# Antibody side chains against a helical face of SWC7

This site on SWR1-complex protein 7 (SWC7) from Kluyveromyces lactis mixes nonpolar helical surface with amides, histidines and charges of both signs. An antibody Fv must cover the nonpolar parts while compensating the polar groups it takes out of water.

Target sequence: MSTQNDSIALLLLQITLYHQQELAHADSSLSLDELLVEPIVDNTVVEKFTSHSMVQIYAPELAPLNIRSIKGLISDLFTNTNIQEPKNLITLANHYYSERLNYLQEEKIPELIQQMKDEYRKLAE

Starting Fv: VH: EVQLVESGGGLVQPGGSLRLSCAASGFTFSSYNMNWVRQAPGKGLEWVSYINTDSDYIYYADSVKGRFTISRDNAKNSLSLQMNSLRDEDTAVYYCARDSTKVTGFLKEWYGMDVWGQGTTVTVSS VL: DIQMTQSPSSVSASVGDRVTITCRASQGIRSWLAWYQQKPGKAPKFLIYKASSLQSGVPSRFSGSGSGTDFTLTISSLQPEDFATYYCQQSHRHPSTFGGGTKVEIK

Backbone model:
Amino acid sequence: MSTQNDSIALLLLQITLYHQQELAHADSSLSLDELLVEPIVDNTVVEKFTSHSMVQIYAPELAPLNIRSIKGLISDLFTNTNIQEPKNLITLANHYYSERLNYLQEEKIPELIQQMKDEYRKLAE
Amino acid sequence: EVQLVESGGGLVQPGGSLRLSCAASGFTFSSYNMNWVRQAPGKGLEWVSYINTDSDYIYYADSVKGRFTISRDNAKNSLSLQMNSLRDEDTAVYYCARDSTKVTGFLKEWYGMDVWGQGTTVTVSS
Amino acid sequence: DIQMTQSPSSVSASVGDRVTITCRASQGIRSWLAWYQQKPGKAPKFLIYKASSLQSGVPSRFSGSGSGTDFTLTISSLQPEDFATYYCQQSHRHPSTFGGGTKVEIK
Repeated sequence: MSTQNDSIALLLLQITLYHQQELAHADSSLSLDELLVEPIVDNTVVEKFTSHSMVQIYAPELAPLNIRSIKGLISDLFTNTNIQEPKNLITLANHYYSERLNYLQEEKIPELIQQMKDEYRKLAE
Repeated sequence: EVQLVESGGGLVQPGGSLRLSCAASGFTFSSYNMNWVRQAPGKGLEWVSYINTDSDYIYYADSVKGRFTISRDNAKNSLSLQMNSLRDEDTAVYYCARDSTKVTGFLKEWYGMDVWGQGTTVTVSS
Repeated sequence: DIQMTQSPSSVSASVGDRVTITCRASQGIRSWLAWYQQKPGKAPKFLIYKASSLQSGVPSRFSGSGSGTDFTLTISSLQPEDFATYYCQQSHRHPSTFGGGTKVEIK
């Protein structure tokens, strides 16, 4: 259960990060550096997250969440994640990736680790 | 092996409509952002439209905004361009083109268009 | 919109010549510039990305340089297959925009 929470957190962070990249790419008044610390969260982020198969399968209680609740989840990740680096979407994503990898290496066999790397590689494309 | 093939071009009167299609093969179509680029006779290249992998980011050149609609069907490996209210200045060869995207950590980078189709010709003439 | 100004519009050259083509952006685009080669009746071919990186399979006689607003494509020793039209393109901002093209033709 807790390891799936790390995967769901990582998913939300990745969807949110990609959205900031597309927004900054389309609008020269937006700075990616600023968006990494204060992301714009709109219905695109909400729909991509709540409709994602990982949410539908592993966290179905999150599927009906509205934009206010999704903003709250992101805010909670910024507030509650304990890391030494300055917090932004990238450093938070790195944290949850590392937490998931450490768990799998300590409690799962190497083939599960390889499967996760392949899935994350696919999602990052 | 990697191919894009456009179809649906033809002769049409001003104010008419055409739908262009682009069939993709030899790569995982759903993993790539896609573009339409056109070239009027004797002229340079003009970007027309962009669509990301999941169709949640779509952009148009000002010259076609409101008249053209880009879409994709990842299950069928196809890209489409619906062209309405066609004008003489829309006469061109239309190319579909695949974005070259690189991943650095969690970031995606847009480098240009690494795979192009052969083009399909649209002629708008009264 | 970021406008790309390409010069010259054409150049006459002989096999073996060094050819230099320039591209200027109306705003800074860092290094997000691509170069394409197009032969008559054919689709463009991707040559260079990120201003200076050669696409796989592109001969080493092609090179690119520049950052910010001023960019160049150089063909160090022109070959018969290099007679074509060359385009630059910025990929820094939507709308993505192309230069007007440079035709390299036989002297």

All structures and binding outcomes here were computed, and none was measured. Numbering is sequential along each chain and follows no antibody scheme.

## Heavy-chain contacts along the target helix

In round 1, the prediction was that heavy-chain Tyr50Lys may make the binder far less potent than the starting design. The tyrosine, in CDR-H2, had hydrogen-bonded to target Glu22. Lysine might seem a natural partner for that acid, but the variant could not be placed reliably on the target, so its contacts offered no explanation. Tyr50 stayed.

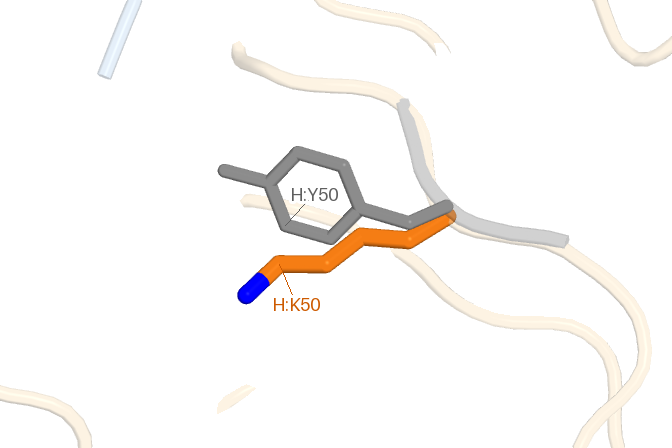
Heavy-chain Tyr50Lys, with the old binder overlaid on the new pose; close-ups show the old side chain gray, the new one orange and any target residues blue. Each close-up shows one of several predicted models, with close polar atoms joined by dashes; the text goes by what most predictions agree on, which may be fewer bonds.

For heavy-chain Lys108Met, in round 2, the computed call was strongly favorable, and the edit was carried forward. The CDR-H3 lysine had rested against target Tyr18, its backbone hydrogen-bonded to target Gln21. Methionine kept both contacts and also packed against Gln21, probably because an uncharged chain of similar reach costs less to bury. Elsewhere, heavy-chain Tyr50 gained packing on target Glu22, the heavy-chain Phe106 backbone bonded to target Gln21, and light-chain Arg93 bonded to the backbone of target Asp27.

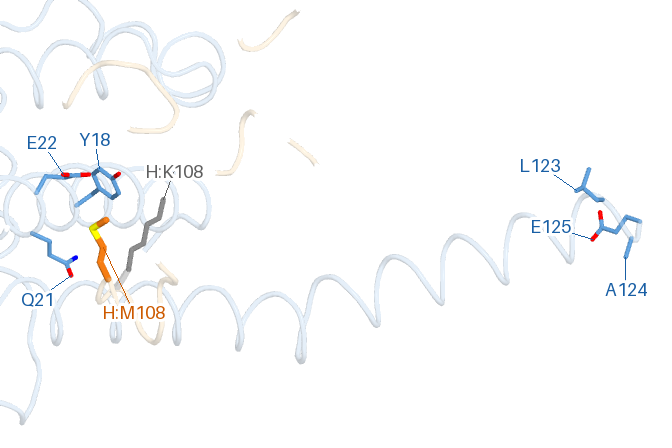
Heavy-chain Lys108Met, with target residues including Tyr18, Gln21 and Glu22.

## CDR-L3 and the tip of CDR-H3

Round 3 set light-chain His94Tyr against the best design so far: predicted equivalent, and not kept. Both residues lay against target His25 and Ala26 and made a backbone-to-backbone hydrogen bond with His25, but tyrosine lost the side-chain bond to it. Light-chain Trp32 replaced heavy-chain Trp110 against that histidine, and heavy-chain Tyr59 replaced heavy-chain Tyr50 in bonding to target Glu22. These exchanges may have cancelled out.

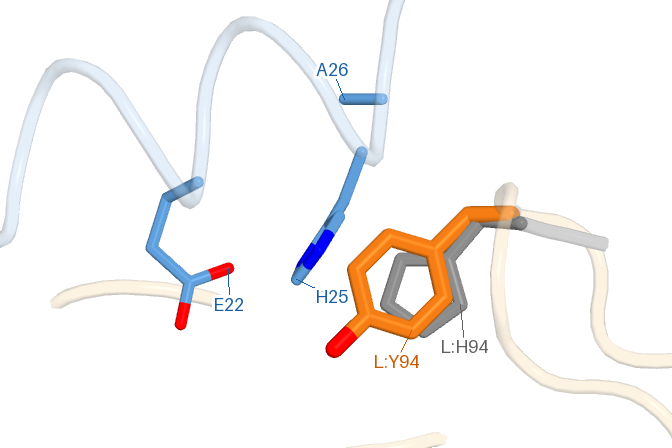
Light-chain His94Tyr, with target Glu22, His25 and Ala26.

When heavy-chain Phe106Tyr was introduced in round 4, predicted binding declined, and the edit was dropped. Phenylalanine had occupied a largely nonpolar patch formed by target Leu10, Gln14, Leu17, Ala93, Asn94 and Tyr97. Tyrosine traded packing on Asn94 for a hydrogen bond and lost Leu10 and Tyr97. The patch may accommodate a hydroxyl poorly at the ring's tip.

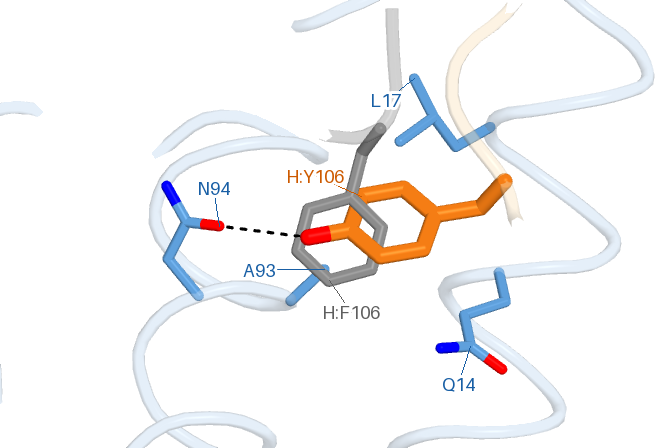
Heavy-chain Phe106Tyr, with the old binder overlaid on the new pose, beside target Gln14, Leu17, Ala93 and Asn94.

Carrying heavy-chain Phe106Trp, the modelled complex of round 5 appeared slightly more stable, and it became the best design so far. Tryptophan also hydrogen-bonded to target Asn94, yet retained the other five packing partners. An indole can offer a donor along with a broad nonpolar face, which may explain the small gain.

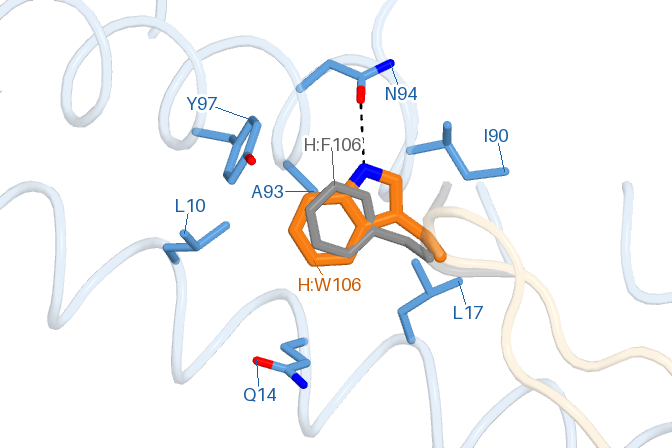
Heavy-chain Phe106Trp, with target Leu10, Gln14, Leu17, Ile90, Ala93, Asn94 and Tyr97.

## CDR-H2 and the surroundings of target His25

Round 6 predicted that heavy-chain Tyr57Leu may leave the binder less potent than the best design so far. Tyrosine had spanned target Tyr18, His19, Glu22 and Thr44 and hydrogen-bonded to His19. Leucine reached only His19 and Glu22, without that bond, and heavy-chain Asp56 now sat near the like charge of target Glu22. The ring's reach and its hydroxyl probably both mattered, and the tyrosine stayed.

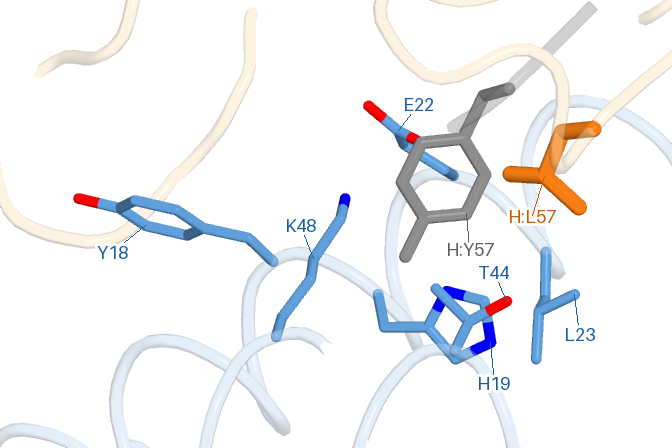
Heavy-chain Tyr57Leu, with target residues including Tyr18, His19, Glu22 and Thr44.

Light-chain Ser96His was evaluated in round 7, and the computed call was neutral. Serine had made no consistent contact, whereas histidine hydrogen-bonded to target His25. Among other shifts, light-chain His94 lost its side-chain bond to the same residue, so one partner may simply have replaced another. The edit was not kept.

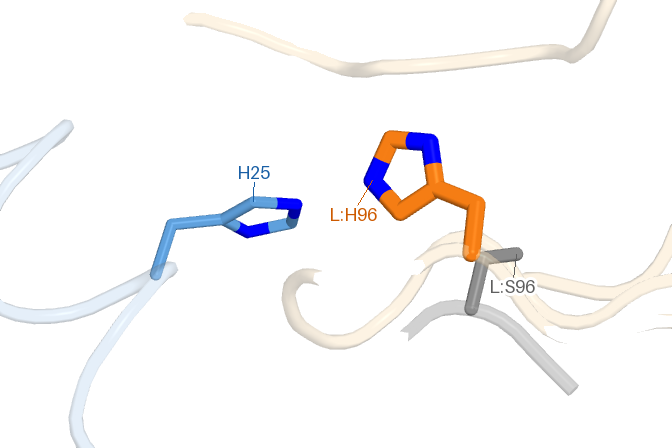
Light-chain Ser96His, with target His25.

Heavy-chain Asp56Trp versus the best design so far, in round 8: equivalent in predicted binding, and set aside. Aspartate had packed against target Lys48 and formed a salt bridge with it, while tryptophan lay against target Glu47 and Lys48. The added surface may have offset the loss of the bridge and of some light-chain contacts, especially as heavy-chain Asp54 still paired with that lysine.

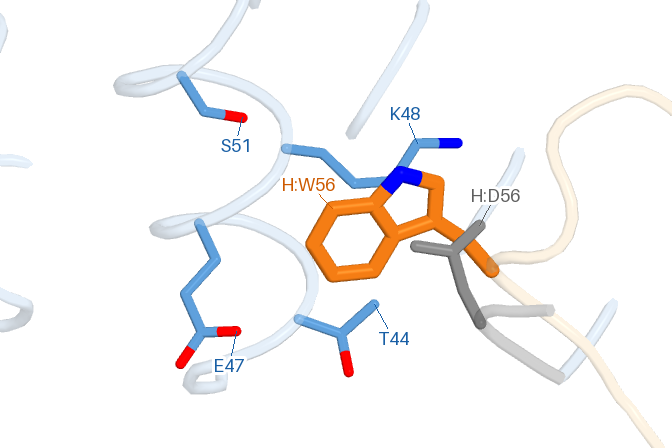
Heavy-chain Asp56Trp, with target Thr44, Glu47, Lys48 and Ser51.

When light-chain Ser96Tyr was introduced in round 9, predicted binding held steady. Unlike serine, the ring packed against target His25, and heavy-chain Asn52 gained a hydrogen bond to target Tyr18. Why the extra contacts brought no benefit was unclear. Serine remained.

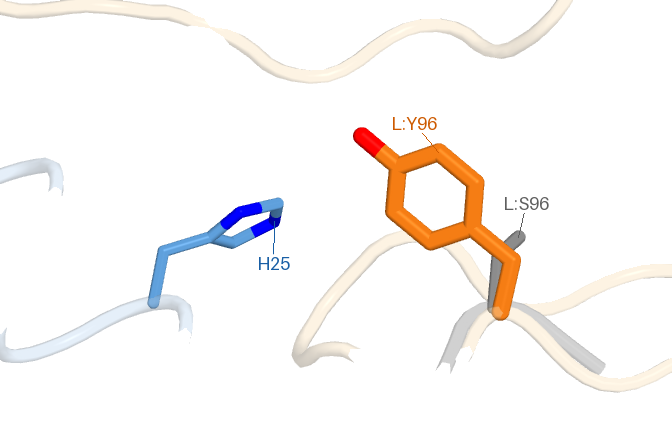
Light-chain Ser96Tyr, with target His25.

With light-chain Ser96Lys, the modelled complex of round 10 appeared about as stable as the best design so far. Lysine only grazed target His25, adding little over serine, and light-chain His94 lost its packing on target Ala26. The position seemed to contribute little, and serine was again retained.

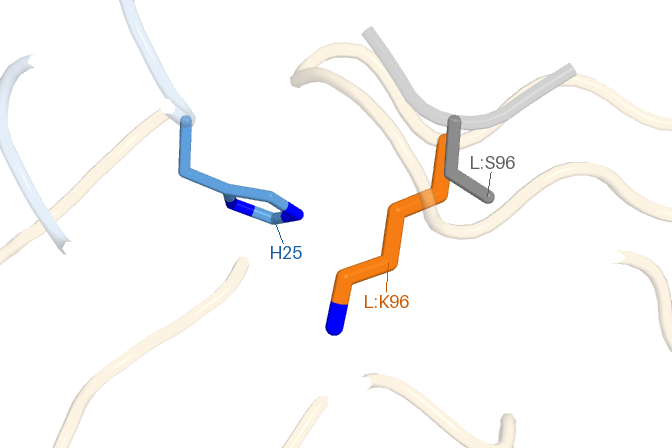
Light-chain Ser96Lys, with target His25.

In round 11, the prediction was that light-chain His94Leu may make the binder slightly more potent, and the edit was carried forward. Leucine preserved the backbone bond to target His25 and the packing on His25 and Ala26. The side-chain hydrogen bond disappeared, as did the bond from the light-chain Ser91 backbone to target His25. Contacts alone did not explain the gain, though leucine may be cheaper to bury here than histidine or tyrosine.

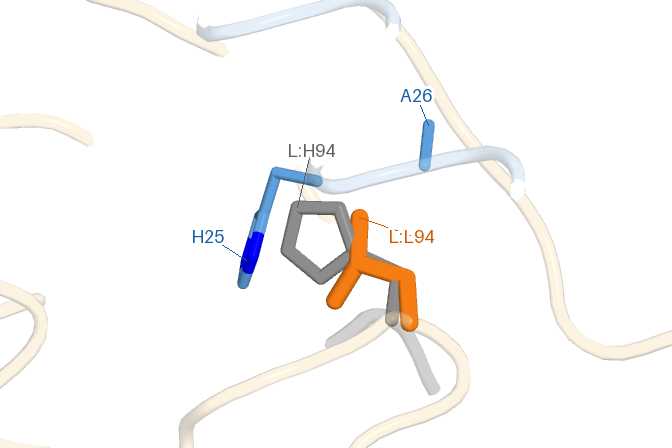
Light-chain His94Leu, with target His25 and Ala26.

## The heavy chain around target Leu17 and Tyr18

The computed call on heavy-chain Asn52Val, in round 12, was neutral. Both side chains merely brushed target Tyr18 and Glu22, suggesting a peripheral role. Heavy-chain Tyr50 lost its contacts with target Glu22, while heavy-chain Trp106 gained one with target Ile90. The edit was not kept.

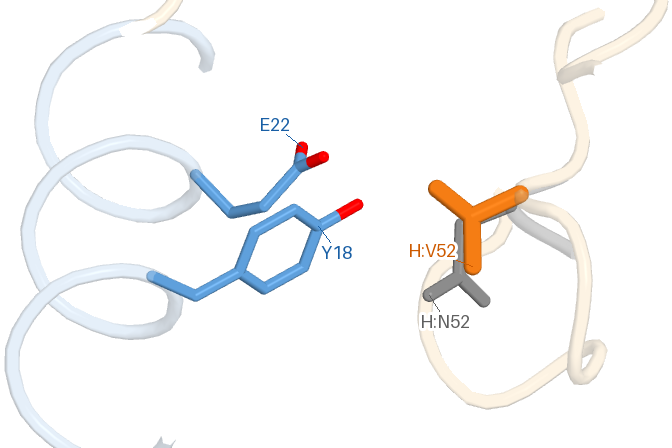
Heavy-chain Asn52Val, with target Tyr18 and Glu22.

Round 13 compared heavy-chain Tyr57Lys with the best design so far: predicted far weaker, and dropped. The edit removed the ring that had covered four target residues, and no dependable pose emerged to show new contacts. Together with the leucine result, this suggested a need for tyrosine's broad, uncharged side chain.

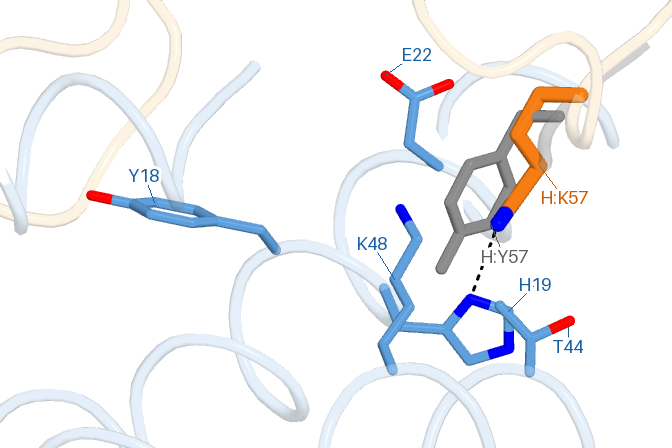
Heavy-chain Tyr57Lys, with target Tyr18, His19, Glu22, Thr44 and Lys48.

When heavy-chain Trp106Leu was introduced in round 14, predicted binding stayed about level, and tryptophan was retained. Leucine kept the backbone bond to target Gln21, lost the bond to target Asn94, and packed only against target Leu17 and Ile90. Broad coverage therefore seemed dispensable, so tyrosine's setback here more likely reflected its hydroxyl than lost packing alone.

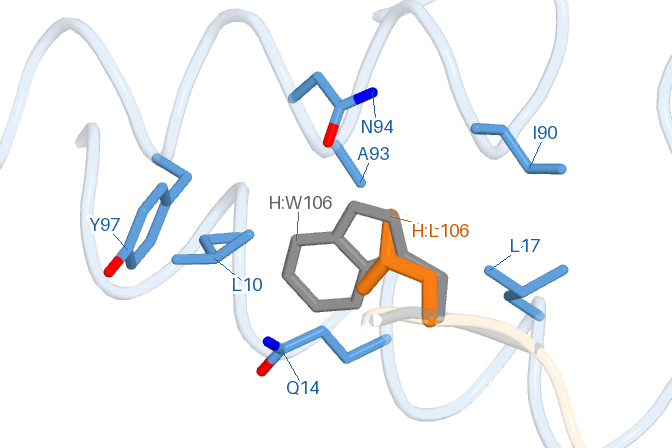
Heavy-chain Trp106Leu, with target Leu10, Gln14, Leu17, Ile90, Ala93, Asn94 and Tyr97.

## The whole interface

The best design overall combined heavy-chain Phe106Trp + Lys108Met with light-chain His94Leu. It ranked far above the start in predicted binding, and its interface was modelled with moderate confidence.

Final Fv: VH: EVQLVESGGGLVQPGGSLRLSCAASGFTFSSYNMNWVRQAPGKGLEWVSYINTDSDYIYYADSVKGRFTISRDNAKNSLSLQMNSLRDEDTAVYYCARDSTKVTGWLMEWYGMDVWGQGTTVTVSS VL: DIQMTQSPSSVSASVGDRVTITCRASQGIRSWLAWYQQKPGKAPKFLIYKASSLQSGVPSRFSGSGSGTDFTLTISSLQPEDFATYYCQQSHRLPSTFGGGTKVEIK

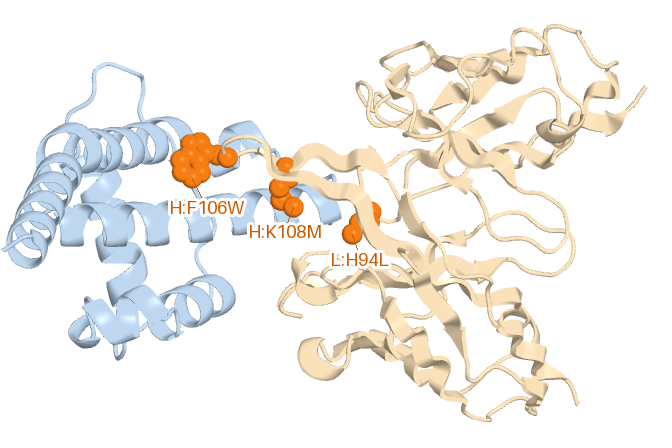
The whole final complex, with the target pale blue, the binder pale orange and side chains that differ from the start as orange spheres.

The predictions favored tyrosines at heavy-chain 50 and 57, facing target Glu22 and His19, and methionine over lysine at heavy-chain 108, against target Tyr18 and Gln21. Heavy-chain 106 suited a hydrophobic side chain, with tryptophan slightly ahead of phenylalanine and leucine about level with tryptophan. Light-chain 94 slightly favored leucine. Backbone hydrogen bonds to target Gln21 and His25 persisted through these substitutions and looked worth preserving.

Heavy-chain 52 and 56 and light-chain 96 tolerated the edits tried without rewarding them. The predictions argued against tyrosine at heavy-chain 106, leucine at heavy-chain 57 and, most strongly, lysine at heavy-chain 50 or 57, despite the nearby negative charge of target Glu22.